A nanobody against a BON domain-containing protein from Paraburkholderia

A glutamate projected from a helix of the target, a BON domain-containing protein from Paraburkholderia, and all three recognition loops (CDRs) of a 123-residue nanobody converged on it. Every structure and outcome in this account was predicted by computation, and none was confirmed by experiment.

Target sequence: MTEASGGMTAPINPKDNFALRRRVYAAIAQHKEINAGNISVVVKRGVVTLDGTVADASQVGEATEITKGVPGVTSVTNRLTVKKPFGSQ

Starting nanobody: QVQLVETGGGLVQAGGSLRLSCVASGGTSNISLIGWFRQAPGKERDFVAGIGLTISYTYYQDSVKGRFTISRDNAKNTVYLQMNSLKPEDTAVYYCKALYRRSPYSTRLDDVWGRGTLVTVSS

Modelled complex:
Amino acid sequence: MTEASGGMTAPINPKDNFALRRRVYAAIAQHKEINAGNISVVVKRGVVTLDGTVADASQVGEATEITKGVPGVTSVTNRLTVKKPFGSQ
Amino acid sequence: QVQLVETGGGLVQAGGSLRLSCVASGGTSNISLIGWFRQAPGKERDFVAGIGLTISYTYYQDSVKGRFTISRDNAKNTVYLQMNSLKPEDTAVYYCKALYRRSPYSTRLDDVWGRGTLVTVSS
């Protein structure tokens, strides 16, 4: 299968996905409160999946909005979890 | 620049309801997300609920899910937190926070906090 997974459109050049992934990481890294090193960014045809951990629940929405603002991102799938002890709120 | 003012706090009996308002002004079209946080005496500031403003979505801390509802009125640049079935443990100063862009071309989101509104829930 080509790098494209969206069905009826032409395949996305792998360099475009790589460049978009780098732009997403750069945007997240501008926000010192978020540890970008704990976040995995996967890009396919402008669809970005965020996986990994953030320090608190507020950062789930924050990382999503940062990512949506990056040129070339069409949607964000959020799989982030919070790195807190079990049983905490 | 973006400014936030919280209103609606007060004293309420356990089981009661309050509605908080977060009124935004100054560059409000640049706001991407508004969240509510609370801080009880001696505790860290804790996330309560958030609402994305570019594509509508909401998310909640588990302890308030089903009891609190975050919503917005785009025409009034206002985000609400409807708090039902209040418990004494909900007593805190409630703050709203906005993430916004300084320009439409910036990938950076900046934040701003309101001054807070006190909610006291008595038994």

Residues are numbered sequentially along each chain, not by an antibody scheme. The glutamate was target E65, approached by binder S32, L33, T54, Y57 and R101. Binder framework residues F37 and F47 rested on target S58, while CDR3 reached target Q30, H31, E62 and I66. Each mutant was compared with the parent sequence, meaning the best design up to that point.

The first mutation was I55D, in CDR2, where the isoleucine only grazed target K68. Once it was introduced, the predicted interaction strengthened. The aspartate formed a salt bridge with K68, which apparently outweighed both its closeness to the like-charged target E65 and the loss of two other contacts: the hydrogen bond from binder Y57 to E65 and the salt bridge from binder K97 to target E62. I55D was carried forward.

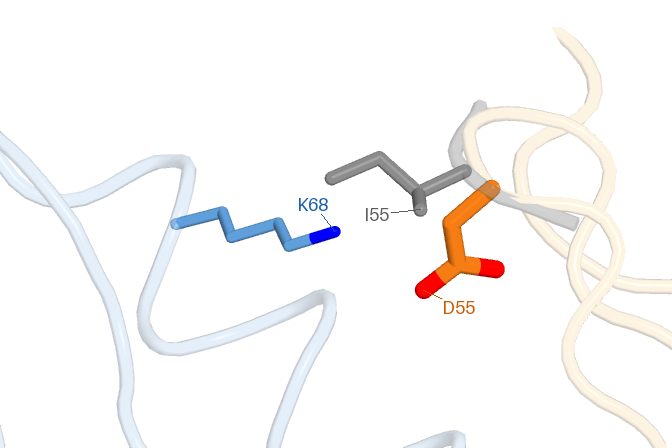
I55D beside target K68, with the old binder laid onto the new pose, the old side chain in gray, the new one in orange and target residues in blue. Dashes in these pictures mark polar contacts in a single prediction; some don't hold up in repeat predictions, and the text doesn't count them.

In CDR1, S32K replaced a serine that lay against target E65. The mutant ended up binding better in the prediction. The lysine packed on the same glutamate without forming a salt bridge, so the contacts did not explain the gain, although a longer side chain may have covered more surface. S32K joined the parent sequence.

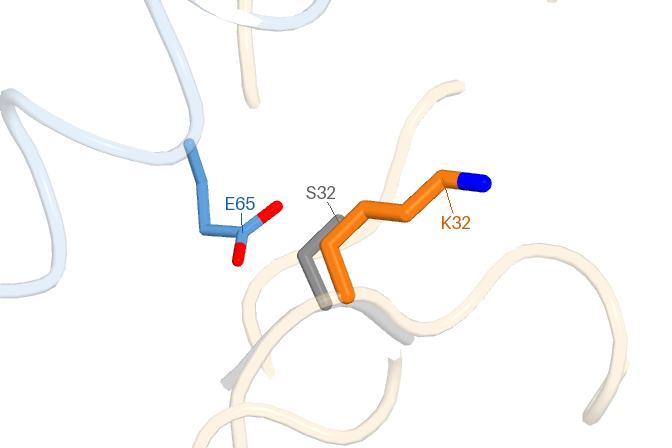
S32K beside target E65.

K32Y then exchanged that lysine, with its contact to target E65, for an aromatic residue. With this mutation, affinity was expected to rise. The tyrosine lay against target I66, a suitable nonpolar partner for a ring, and the nanobody shifted. Binder Y59 left target V60 to pack on E65 and hydrogen-bond to it, and binder K97 regained its salt bridge with target E62. Hydrogen bonds from binder R101 to the E65 backbone and from binder T107 to target Q30 were lost. The benefit probably came from the new seating as well as the ring itself, and K32Y was kept.

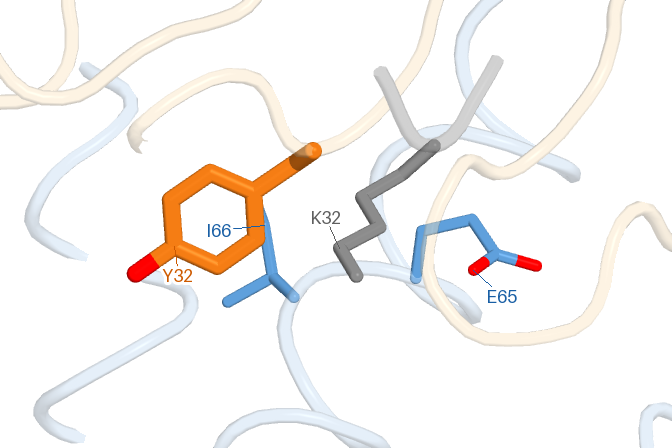
K32Y with target E65 and I66.

L109E altered a CDR3 leucine that packed on target Q30 and I66 and shared a backbone-to-backbone hydrogen bond with Q30. The model estimated that it greatly diminished binding, and no reliable complex emerged. A carboxylate would be costly to bury against an isoleucine, especially with target E62 nearby. The leucine stayed.

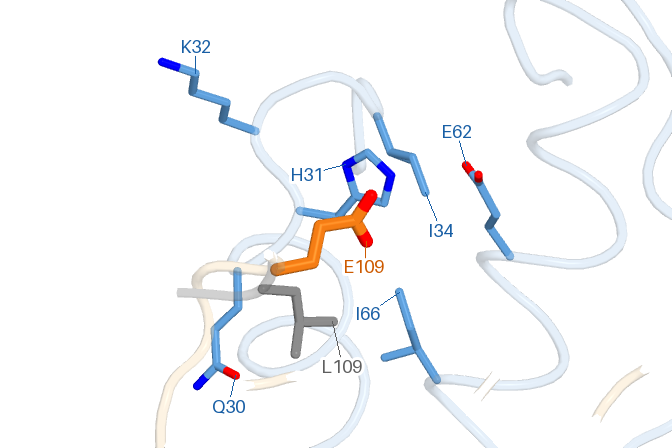
L109E laid onto the earlier design's pose, among target Q30, H31, K32, I34, E62 and I66.

G52S added a side chain in CDR2, where the glycine had only brushed target E65. This mutant was predicted to bind far less tightly than the parent sequence. The serine did hydrogen-bond to E65, binder T107 recovered its bond to target Q30, and binder R108 met target H31. However, binder Y32, Y59 and L99 lost their packing on target I66, E65 and H31, respectively. Even a small side chain seemed to disturb the fit by more than a hydrogen bond could repay, and G52 was retained.

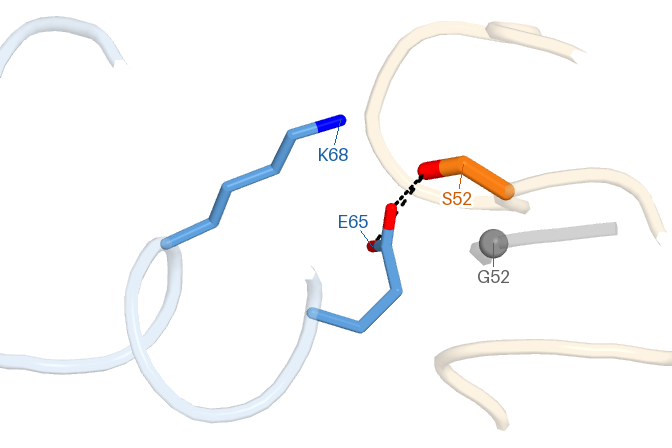
G52S with target E65 and K68.

Y59F removed the hydroxyl from a CDR2 tyrosine that packed on target G61 and E65 and hydrogen-bonded to E65. With that change, the modelled interaction weakened sharply, and the nanobody could not be placed with confidence. Since the ring was preserved, the result pointed to the hydroxyl and its bond to the glutamate as important. The mutation was dropped.

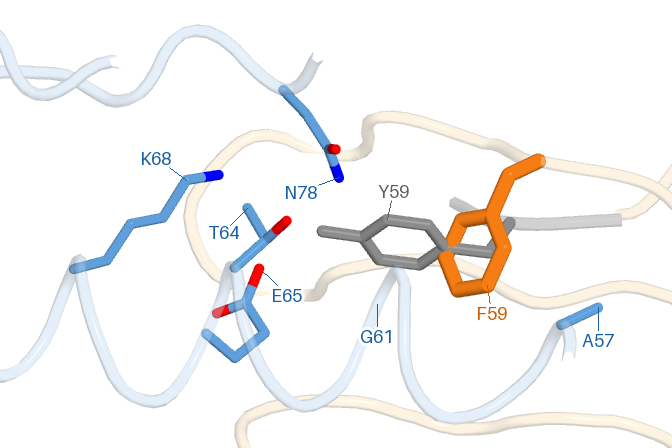
Y59F with target A57, G61, T64, E65, K68 and N78.

D111S neutralized a CDR3 aspartate that sat close to the like-charged target E62. Binding came out worse in the calculation. The serine made no consistent contact with the target, and both the R101 hydrogen bond and the L109 backbone bond from the binder to target Q30 disappeared. The aspartate may have helped hold CDR3 in shape, a service worth more than relief from repulsion. It remained in the parent sequence.

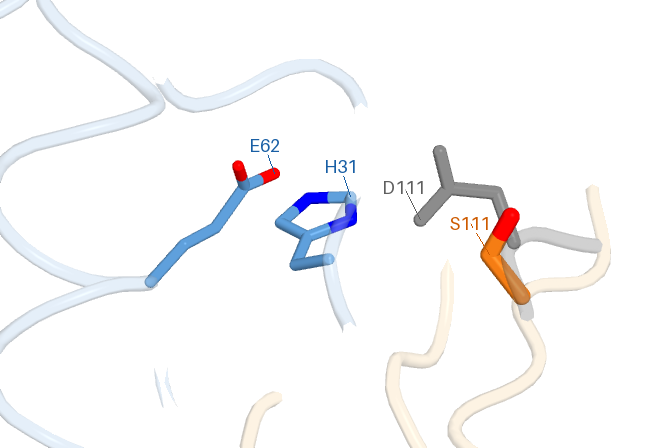
D111S near target H31 and E62.

L33Y enlarged a CDR1 leucine that rested on target G61 and E65. With tyrosine there, affinity was expected to fall. The ring kept both contacts and also reached target E62, while binder D111 no longer lay close to that glutamate. These apparently helpful changes did not account for the loss, though the ring may have been too bulky to sit well against the helix. L33 was kept.

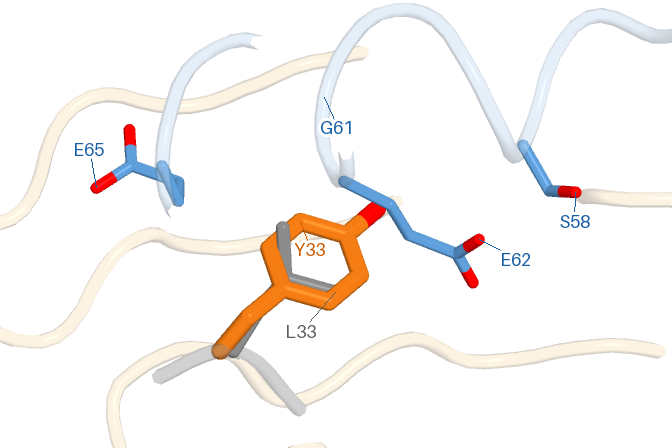
L33Y with target S58, G61, E62 and E65.

Y59L put an aliphatic side chain in place of the tyrosine that covered target G61 and bonded to E65. It was estimated to diminish binding severely, and it gave no dependable pose. Leucine offered nonpolar surface but neither a flat ring nor a hydrogen-bond donor, which suggested that hydrophobicity alone was insufficient. The parent sequence was unchanged.

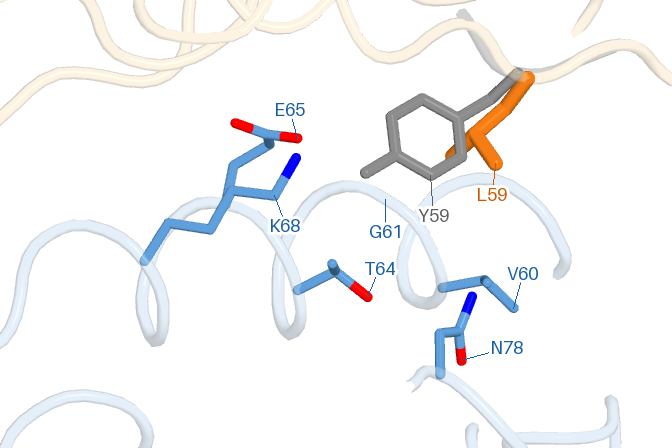
Y59L laid onto the earlier design's pose, near target V60, G61, T64, E65, K68 and N78.

D111A offered another way to remove the binder's negative charge near target E62. The mutant was computed to bind less tightly than the parent sequence. Like serine, alanine found no steady partner, and the same hydrogen bonds from binder R101 and L109 to target Q30 were lost. This agreement between a polar and a nonpolar replacement supported a role for the aspartate in organizing the loop, and D111 stayed.

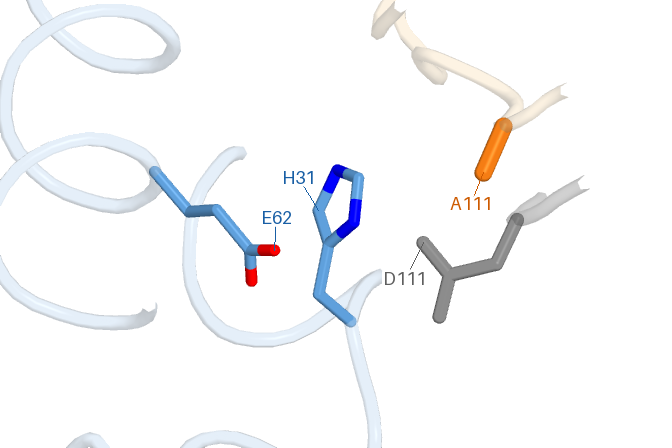
D111A near target H31 and E62.

Y59S retained a hydroxyl but removed the ring that packed on target G61 and E65. The predicted interaction became much weaker, with no trustworthy arrangement of the two proteins. Serine was probably too short to deliver its hydroxyl to E65, and it could not replace the packing. It was not adopted.

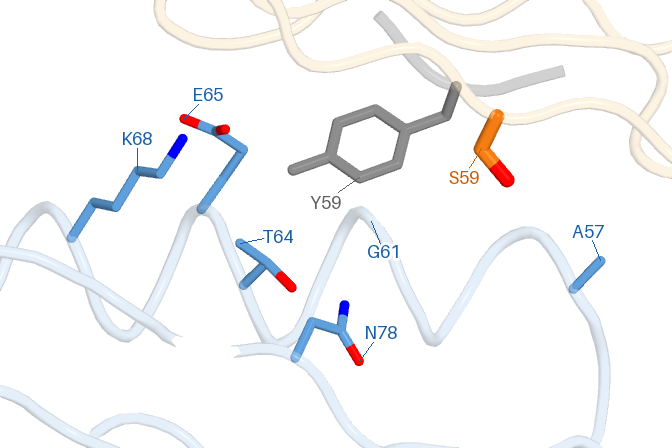
Y59S with target A57, G61, T64, E65, K68 and N78.

R101Y replaced the CDR3 arginine that hydrogen-bonded to target Q30. The nanobody ended up binding far worse in the model, and its position became uncertain. A rigid ring may have been unable to reproduce the reach of a flexible arginine, and the positive charge facing a partly acidic site was also gone. R101 was retained.

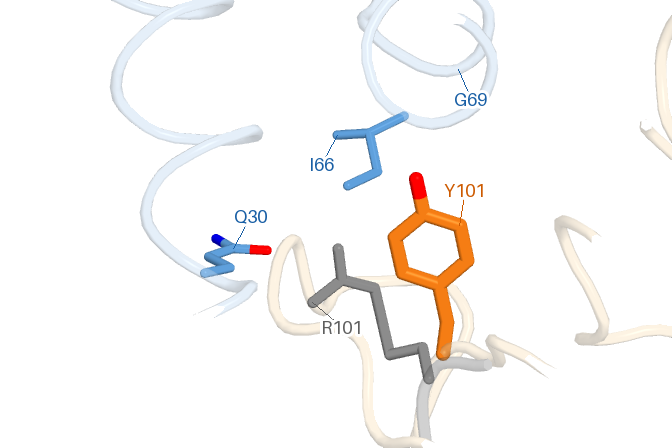
R101Y laid onto the earlier design's pose, near target Q30, I66 and G69.

L109I substituted an isomer for the leucine that packed on target Q30 and I66 and bonded to the Q30 backbone. Affinity was expected to hold about steady. Isoleucine preserved all these contacts and also touched target H31, while binder Y32 gained packing on target E65. In contrast to glutamate, a nonpolar residue of the same size seemed to serve equally well. With no clear advantage to the mutant, the parent sequence kept its leucine.

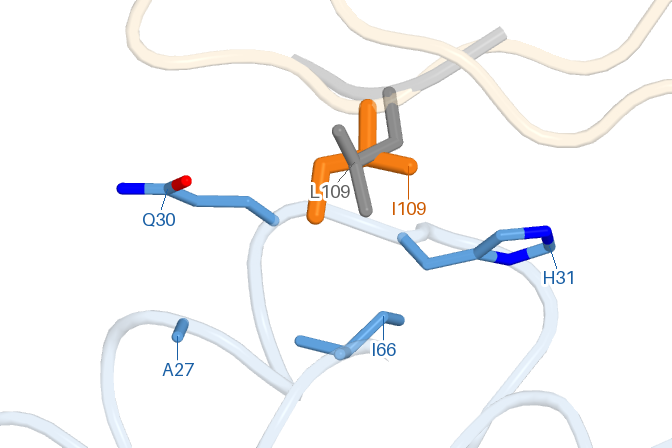
L109I with target A27, Q30, H31 and I66.

G52D placed an acid at the glycine that lightly touched target E65. The model estimated a steep loss of binding and yielded no convincing complex. Crowding of the kind suspected for serine was a plausible cause, perhaps compounded by repulsion from the glutamate. The mutation was set aside.

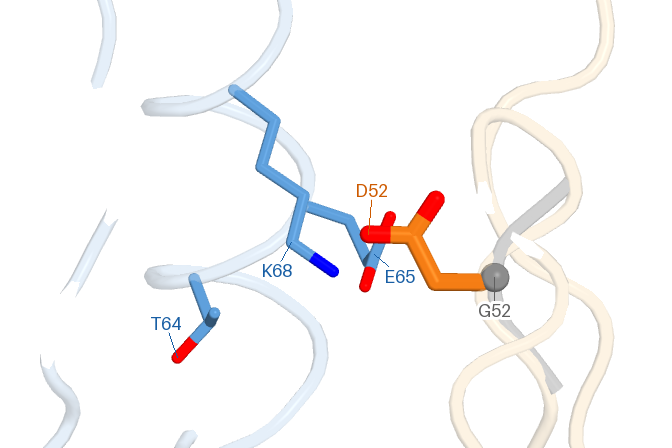
G52D laid onto the earlier design's pose, near target T64, E65 and K68.

R101S shortened the side chain that hydrogen-bonded to target Q30. This mutant was predicted to bind less tightly than the parent sequence, though the decline was smaller than with tyrosine. Serine made no lasting contact with the target. It probably just forfeited the arginine's contribution, whereas the ring may also have been in the way. The arginine stayed.

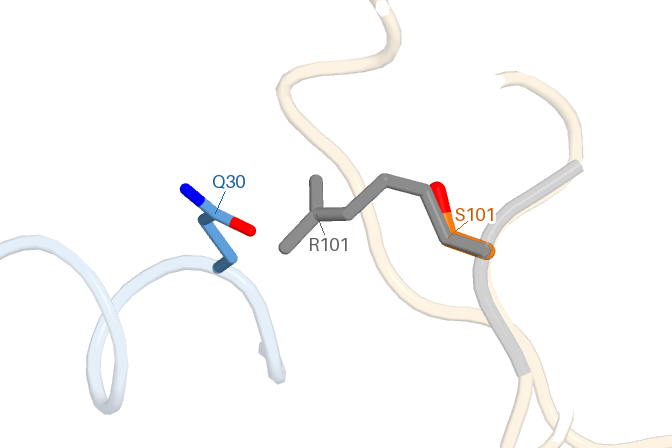
R101S near target Q30.

Y59H tested a smaller, polar ring in place of the tyrosine that packed on target G61 and hydrogen-bonded to E65. Once it was introduced, the computed interaction weakened greatly, and the binding mode was left unresolved. Histidine can donate a hydrogen bond, but over a shorter reach. Taken with phenylalanine, leucine and serine, it implied that the site needed both a ring and a donor at tyrosine's length, and Y59 was kept.

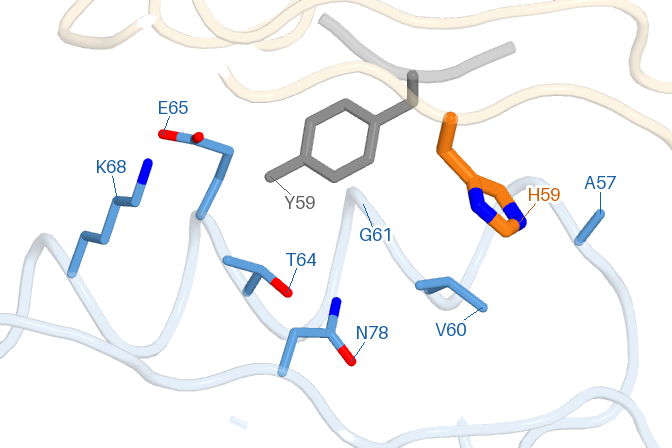
Y59H with target A57, V60, G61, T64, E65, K68 and N78.

Y32T exchanged the CDR1 ring lying on target I66 for a small, branched residue. Predicted binding ended up far worse. The threonine packed on target E65 instead, and the shift seen with K32Y was essentially reversed. Binder Y59 lost its bond and packing to E65 and returned to target V60, and binder K97 lost its salt bridge with target E62. Hydrogen bonds from binder R101 to the E65 backbone and from binder T107 to target Q30 reappeared. This suggested that reaching I66 helped set the more favorable pose, so Y32 remained.

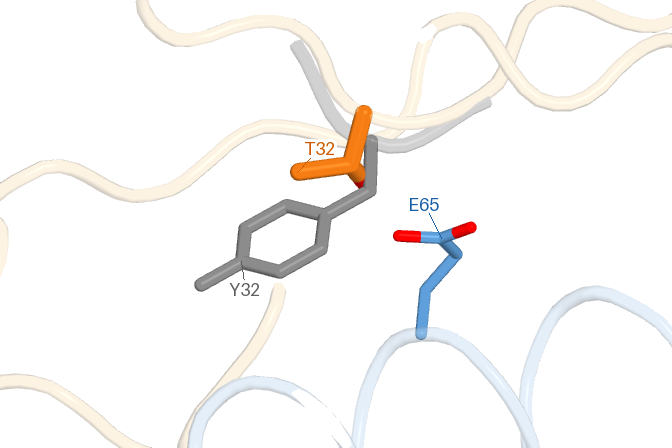
Y32T beside target E65, with the old binder laid onto the new pose.

G52I introduced a bulky nonpolar side chain at the glycine that skimmed target E65. The mutant's affinity was expected to fall a long way, and no credible pose was found. Polar, acidic and nonpolar replacements had all fared poorly, so a lack of room, or a backbone shape that needed glycine, was the simplest inference. G52 stayed.

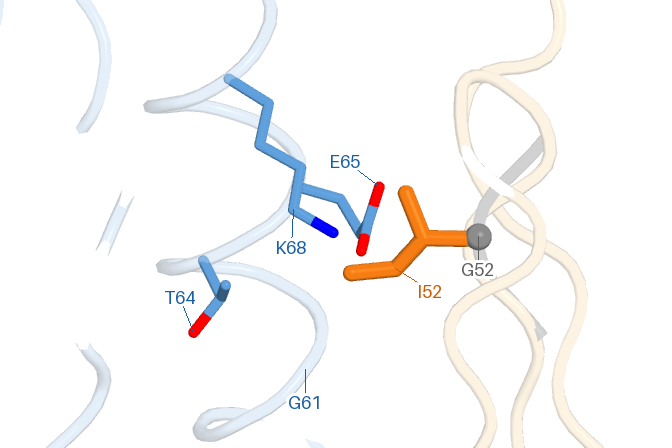
G52I laid onto the earlier design's pose, near target G61, T64, E65 and K68.

The best design overall carried S32Y+I55D, with position 32 having passed through lysine. It was predicted to bind far better than the starting nanobody, and its interface was modelled with confidence.

Final nanobody: QVQLVETGGGLVQAGGSLRLSCVASGGTSNIYLIGWFRQAPGKERDFVAGIGLTDSYTYYQDSVKGRFTISRDNAKNTVYLQMNSLKPEDTAVYYCKALYRRSPYSTRLDDVWGRGTLVTVSS

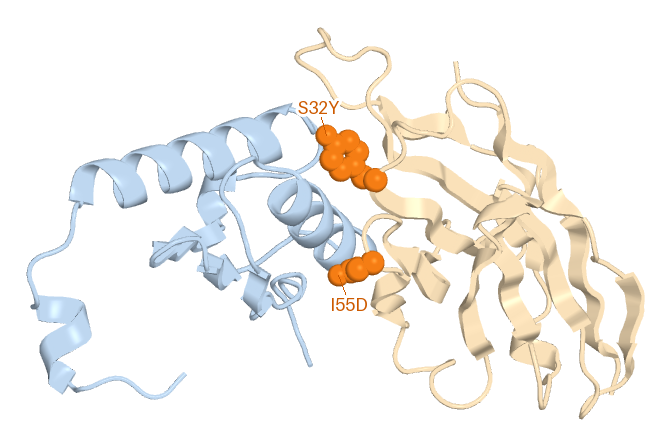
The whole final complex, with the target in pale blue, the binder in pale orange and the side chains that differ from the start as orange spheres.

Against this target, the predictions favored a close fit around E65 and its helix. On the binder, that meant tyrosine at 59 to pack on and hydrogen-bond to the glutamate, glycine at 52 to leave room, leucine rather than tyrosine at 33, and aspartate at 55 to pair with target K68. Target I66 was best met by tyrosine at binder position 32 and leucine or isoleucine at 109. Target Q30 was best served by arginine at 101 and the backbone of 109, apparently supported by aspartate at 111. Binder F37, F47, K97 and L99 completed the interface but were never varied.

The predictions disfavored side chains at binder position 52, replacements for Y59 or R101, a small residue at 32, an acid at 109, and removal of the charge at 111. Extra contacts and the relief of an apparent repulsion were poor guides on their own, and preserving the way the whole nanobody sat on the helix seemed to matter more.